# A minibinder for a bacterial NIPSNAP domain-containing protein

Target sequence: MGQGKGPPQELPARQRMPRMIDTNIRRSHRNIGRTLRSGCVRLHRLRAEPASAWRGVAHPRIRQQQFAHVYKLRLYHVNESKMDSLKARFGDHTDAIFRRHNMKSIGYWSPEDAPSSQNLFIYILAHPSWQEAEKNWAAFQTDPEWQKVKVESEAHGALVDYIDRYFMDPTSFSALN

Starting binder: MKFKALFPADDDSDELNQAAAKLILDVMDKHFGPDTGIITLPVTTPDGEPVTLAFKITKEDRDDDDLA

The predicted pose of the binder on its target:
Amino acid sequence: MGQGKGPPQELPARQRMPRMIDTNIRRSHRNIGRTLRSGCVRLHRLRAEPASAWRGVAHPRIRQQQFAHVYKLRLYHVNESKMDSLKARFGDHTDAIFRRHNMKSIGYWSPEDAPSSQNLFIYILAHPSWQEAEKNWAAFQTDPEWQKVKVESEAHGALVDYIDRYFMDPTSFSALN
Amino acid sequence: MKFKALFPADDDSDELNQAAAKLILDVMDKHFGPDTGIITLPVTTPDGEPVTLAFKITKEDRDDDDLA
């Protein structure tokens, strides 16, 4: 059971070591009045903030601050029957611990339909830089609350089989449009 | 494949980021593989100007001690 697919399966990359935490969040909400599900394009309010700024991809008016952050996309492949526990770990504990270590979650998602809705947990974190990300993850891993949550939530086995991780570096494409 | 938000982000200014993340997930579901690629999202600013957001996506190959 466990392993999911292992090497023989040629996962698109590495699938090795999973390790993860789990939780379900709760303080959620707010998001969106969403509608945004539409997914792409349709979002224009760029980051707001500089709404105008976004317009930019980096060009004149917005170039300098165009992306004050870097992002990491993380796909957690969840062990059988562990999705609810993973959601609870994130919702009751992990997201708050992330935030006090300056690891800001942009959002958390899963596929809508079974079976994938029970085995894929996806989220994106924003970090001020990759150097800060490394420091903040190290502090997170030694946080006593996280250490206790990890042990307790995985007392009956790991929640996650493996993790796919992607760096998302904003680029200034079109900054000069 | 469609995705649903499990917990909205706690920050309202993230609506754009969340929708972009969902689009990015849709693109990644098309099996980018381990190679680096660029994902671009054509969007319209509130002022009506069409612009393109771009991210360089690189799959991380390491198994780091970063479980959460």

Every structure and binding outcome here comes from computation, and none has been measured in the lab.

## The tail and the first strand

We begin with Asp11Glu/Asp12Glu/Leu67Gln, and predicted binding is about the same. Binder positions 11 and 12 make no lasting contact before or after. In the binder's tail, Gln67 gives up leucine's packing on target Lys150, but hydrogen-bonds to Arg89 and rests against Tyr76, Val160 and Ile163. The exchange may simply balance out. The starting design remains the parent.

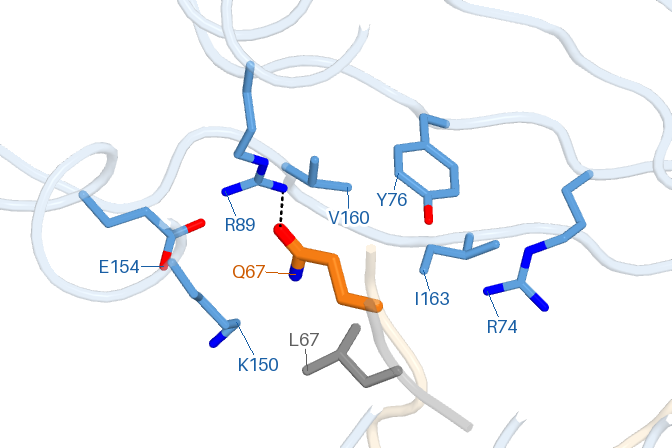
Leu67Gln near target Tyr76, Arg89 and Lys150, with the old side chain gray, the new one orange and target residues blue. These views use one predicted model apiece and draw its polar contacts as dashes; some don't hold up in repeat predictions, and the text doesn't count them.

With Phe3Leu/Asn17Leu, predicted binding is stronger. In the first strand, Leu3 keeps target Pro111 and trades Ser110 and Ile122 for Trp109. In the helix, Asn17 only brushes target Ile106, while Leu17 also brushes Trp109. Leucines plausibly suit that aromatic surface, but the binder also shifts, and neither swap can take sole credit. This variant becomes the parent.

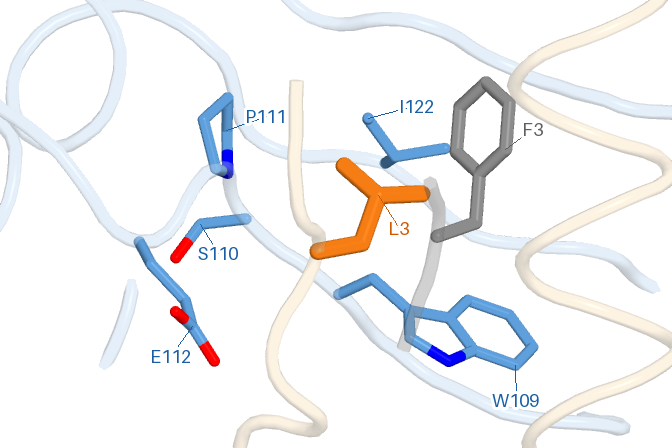
Phe3Leu beside target Trp109, Pro111 and Ile122.

Lys2Ala/Leu67Phe leaves predicted binding essentially unchanged. Ala2 holds target Glu112 through the backbone, just as lysine does. Phe67 packs on target Ile163 in place of Tyr76, Lys150 and Val160, and loses a backbone hydrogen bond to Gln141. The tail seems to tolerate rearrangement, and we keep the parent.

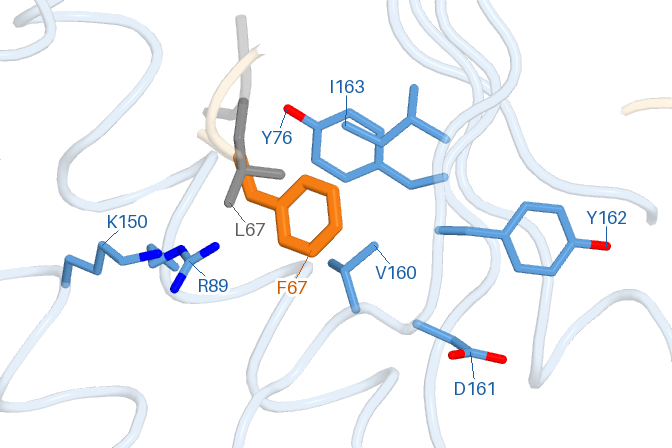
Leu67Phe among target Tyr76, Val160 and Ile163.

Next is Ala5Val/Leu23Arg/Leu67Met, where predicted binding is weaker. Val5 settles onto target Trp109, and Met67 retains leucine's contacts while adding Ile163. In the helix, however, Leu23 lies against target Met168, and Arg23 finds no stable partner. Replacing that hydrophobic contact with a charge is the likeliest cost, though the swap is not tested alone. The variant is dropped.

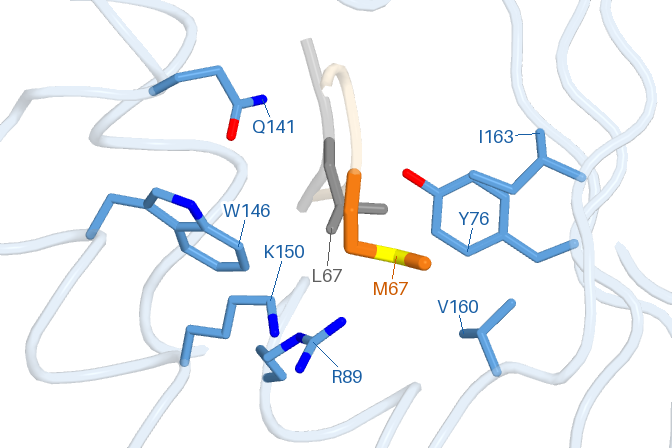
Leu67Met near target Tyr76, Lys150 and Ile163.

For Lys2Asp/Leu17Met, predicted binding holds level. Asp2 loses hold of target Glu112, perhaps through charge repulsion, and binder Lys4 loses its backbone pairing with target Ser110. Meanwhile Met17 packs on target Arg45 and Trp109, which may compensate. The parent stands.

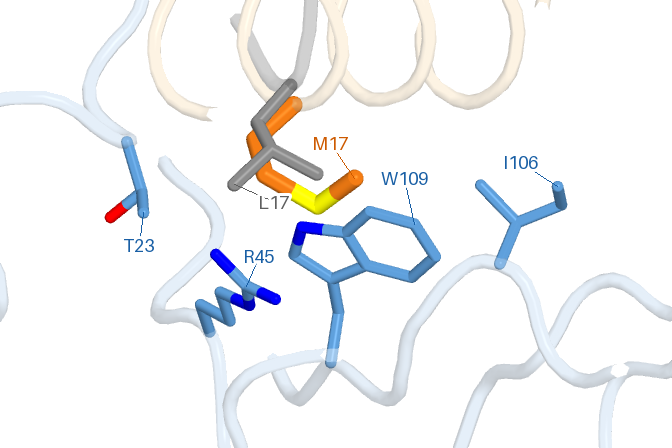
Leu17Met near target Arg45, Ile106 and Trp109, with the old binder laid onto the new pose.

## The helix, loops and strands

Asp26Ala, on its own, makes predicted binding stronger. Neither side chain at this helix position has a consistent target contact, so local contacts don't explain the gain. Alanine favors helices more than aspartate does, which might help. As the binder shifts, Leu16 packs on target Ile106, Leu17 on Trp109 and Phe7 on Phe121. This is our new parent.

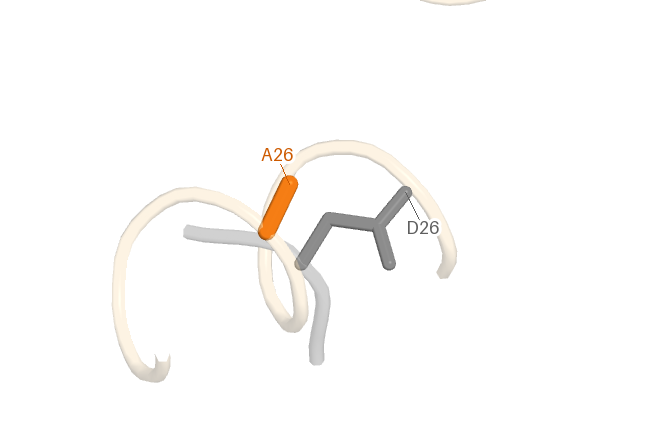
Asp26Ala, with no target residue near enough to draw.

Phe7Gln/Glu60Val makes little difference to predicted binding. The Phe7 ring, in the loop after the first strand, lies against target Lys87, Phe90, Gly91, Tyr108 and Phe121, whereas glutamine only grazes Tyr108. Val60 loses glutamate's salt bridge to target Lys72 but keeps the backbone pairing with Arg165. The contacts don't explain why these losses cost so little. Neither swap is kept.

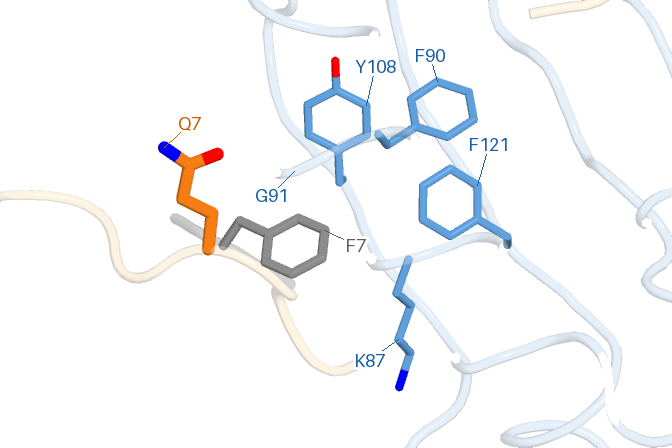
Phe7Gln facing target Phe90, Tyr108 and Phe121.

Now Gly37Val/Ala54Ser/Lys56Asn, and predicted binding strengthens. Position 37, in the second strand, has no steady target contact either way. In the third strand, Ser54 and Asn56 preserve the backbone pairing with target Thr171 and Asp169, and neighboring Phe55 gains packing on Asp169. Valine might stabilize its strand better than flexible glycine, but the contacts single out no cause. All three swaps pass into the parent.

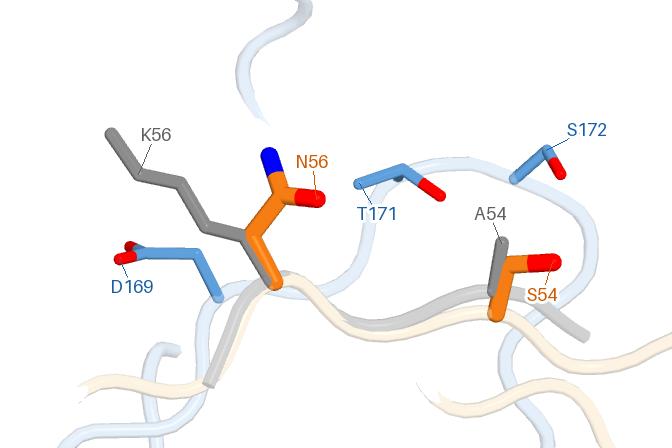
Lys56Asn and Ala54Ser beside target Asp169 and Thr171, with the old binder laid onto the new pose.

Leu6Asn/Met28Leu/Leu53Glu weakens predicted binding. Asn6 keeps the backbone pairing with target Tyr108 and hydrogen-bonds to Ser110, but loses leucine's packing on Lys87 and Phe121. In the helix, Leu28 meets target Leu75 as methionine does. In the third strand, Glu53 stays on target Ala175 and adds hydrogen bonds there and to Ser174. Polar groups may be costly where leucines once sat, though we cannot separate the swaps. We return to the parent.

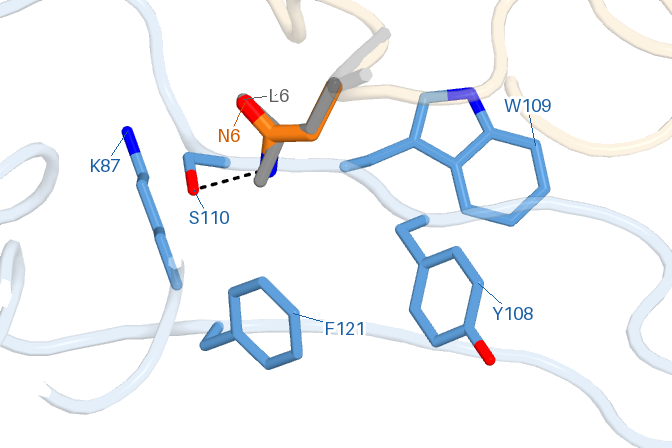
Leu6Asn near target Tyr108, Ser110 and Phe121, with the old binder laid onto the new pose.

## The third strand and the approach to the tail

Asp65Glu brings no real change in predicted binding. Both acids only skim target Gln141, so the extra length apparently finds nothing to grip. The parent keeps aspartate.

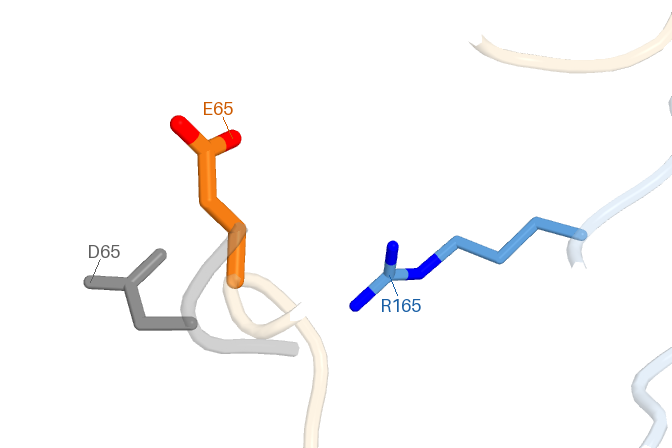
Asp65Glu near target Arg165, with the old binder laid onto the new pose.

After Ile57Val, predicted binding is again similar. Both branched side chains pack from the third strand onto target Tyr166 and Met168, suggesting that the smaller one suffices. Isoleucine stays.

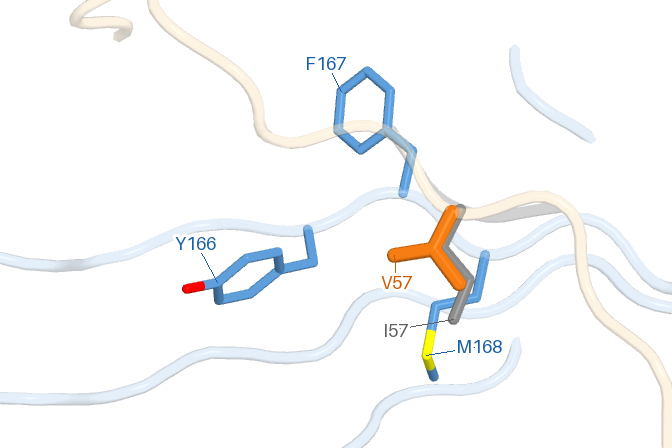
Ile57Val against target Tyr166 and Met168, with the old binder laid onto the new pose.

Arg62Gln leaves predicted binding where it is. In the loop beyond that strand, Arg62 makes a backbone hydrogen bond to target Arg165, while Gln62 has only a glancing contact. That bond appears dispensable, and the parent is unchanged.

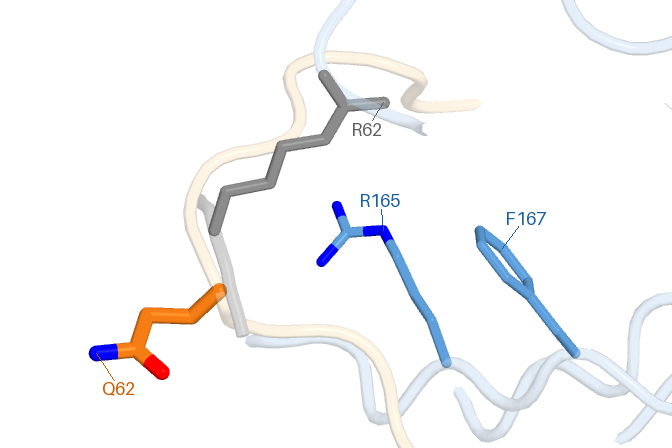
Arg62Gln near target Arg165 and Phe167.

## The chain ends and the second strand

With Lys4Arg/Glu15Asp, predicted binding scarcely moves. Arg4 loses lysine's packing on target Glu112 but keeps the backbone pairing with Ser110, which may be what matters here. Helix position 15 has no lasting contact in either form. We set both swaps aside.

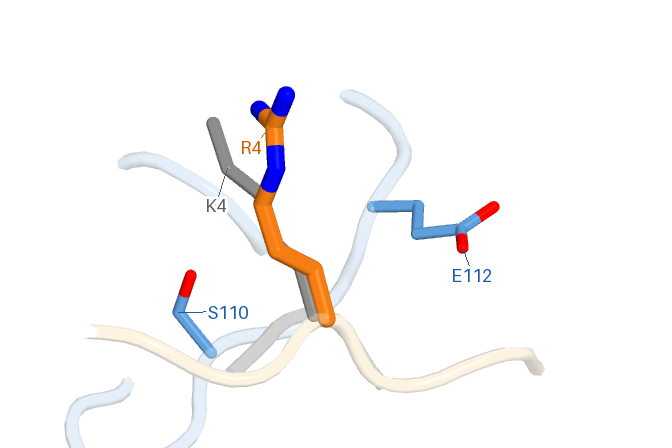
Lys4Arg beside target Ser110 and Glu112, with the old binder laid onto the new pose.

Asp66Tyr/Leu67Val/Ala68Leu gives predicted binding comparable to the parent's. Tyr66 forfeits aspartate's salt bridges to target Arg74 and Arg165, and Val67 makes only light contacts. Leu68 loses alanine's backbone hydrogen bonds but nestles among target Tyr76, Phe90, Phe98, Phe140 and Trp146. Filling that aromatic pocket may offset the polar losses. The parent keeps its tail.

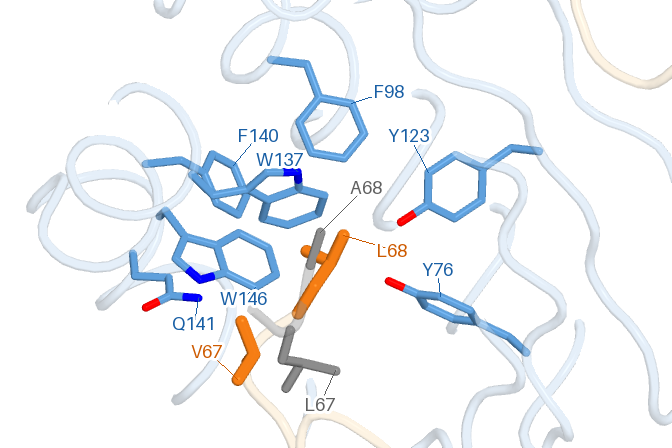
Ala68Leu and Leu67Val among target Tyr76, Phe98, Phe140 and Trp146.

For Ala9Ser/Pro42Asp, predicted binding is stronger. Loop position 9 has no steady contact before or after, and neither does Pro42 in the second strand. Asp42, though, pairs its backbone with target His44 and Arg45 and forms a salt bridge to Arg45. Proline lacks the amide hydrogen used in strand pairing, so this swap is the likelier contributor, although it is not isolated. Binder Gln18 also gains hydrogen bonds to the backbone of target Gly39 and Val41. Both swaps are carried forward.

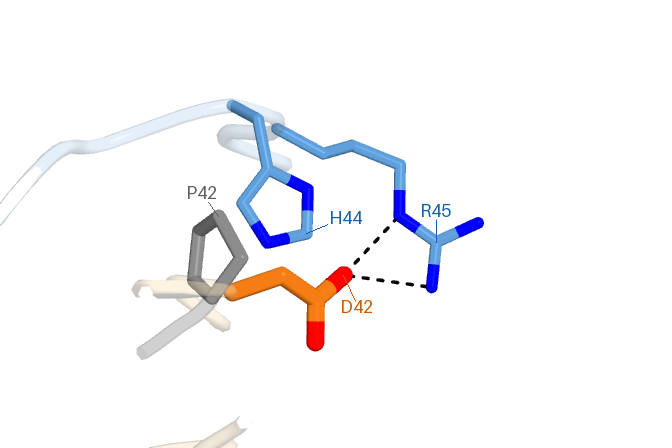
Pro42Asp beside target His44 and Arg45, with the old binder laid onto the new pose.

## The whole interface

The best design carries Phe3Leu/Ala9Ser/Asn17Leu/Asp26Ala/Gly37Val/Pro42Asp/Ala54Ser/Lys56Asn. Its predicted binding is far stronger than the starting design's, and its interface is modelled with confidence.

Final binder: MKLKALFPSDDDSDELLQAAAKLILAVMDKHFGPDTVIITLDVTTPDGEPVTLSFNITKEDRDDDDLA

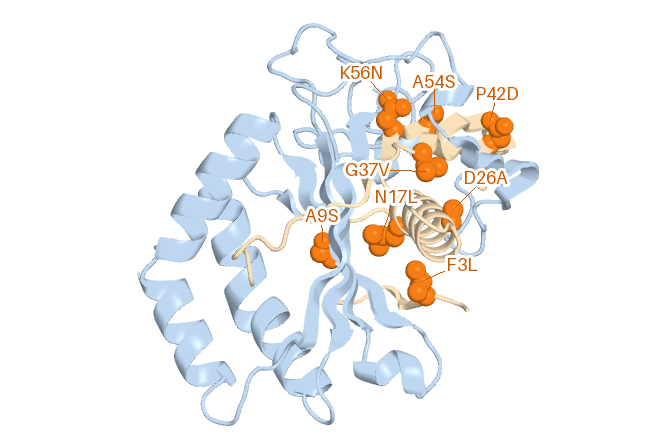
The final complex, with the target pale blue, the binder pale orange and side chains that differ from the start as orange spheres.

What does this target want? The predictions favor backbone pairing along its strands: binder positions 2–6 with target Tyr108–Glu112, positions 36–44 with Arg42–Ala51, and positions 52–60 with Arg165–Ala175. At binder position 42, they favor an acid facing target Arg45 over a proline.

They also favor hydrophobic side chains across the interface: binder Leu3, Leu6 and Leu17 around target Trp109, and Leu23, Phe55 and Ile57 on Met168. Binder Ala26 and Val37 end up against target Leu46 and Ala48. The tail is more forgiving, with either Asp66's salt bridges and a small Ala68, or a bulkier Leu68 in the aromatic pocket.

The predictions argue against aspartate at binder position 26. More tentatively, since those swaps come in groups, they suggest avoiding charged or polar replacements for the leucines at 6, 23 and 53.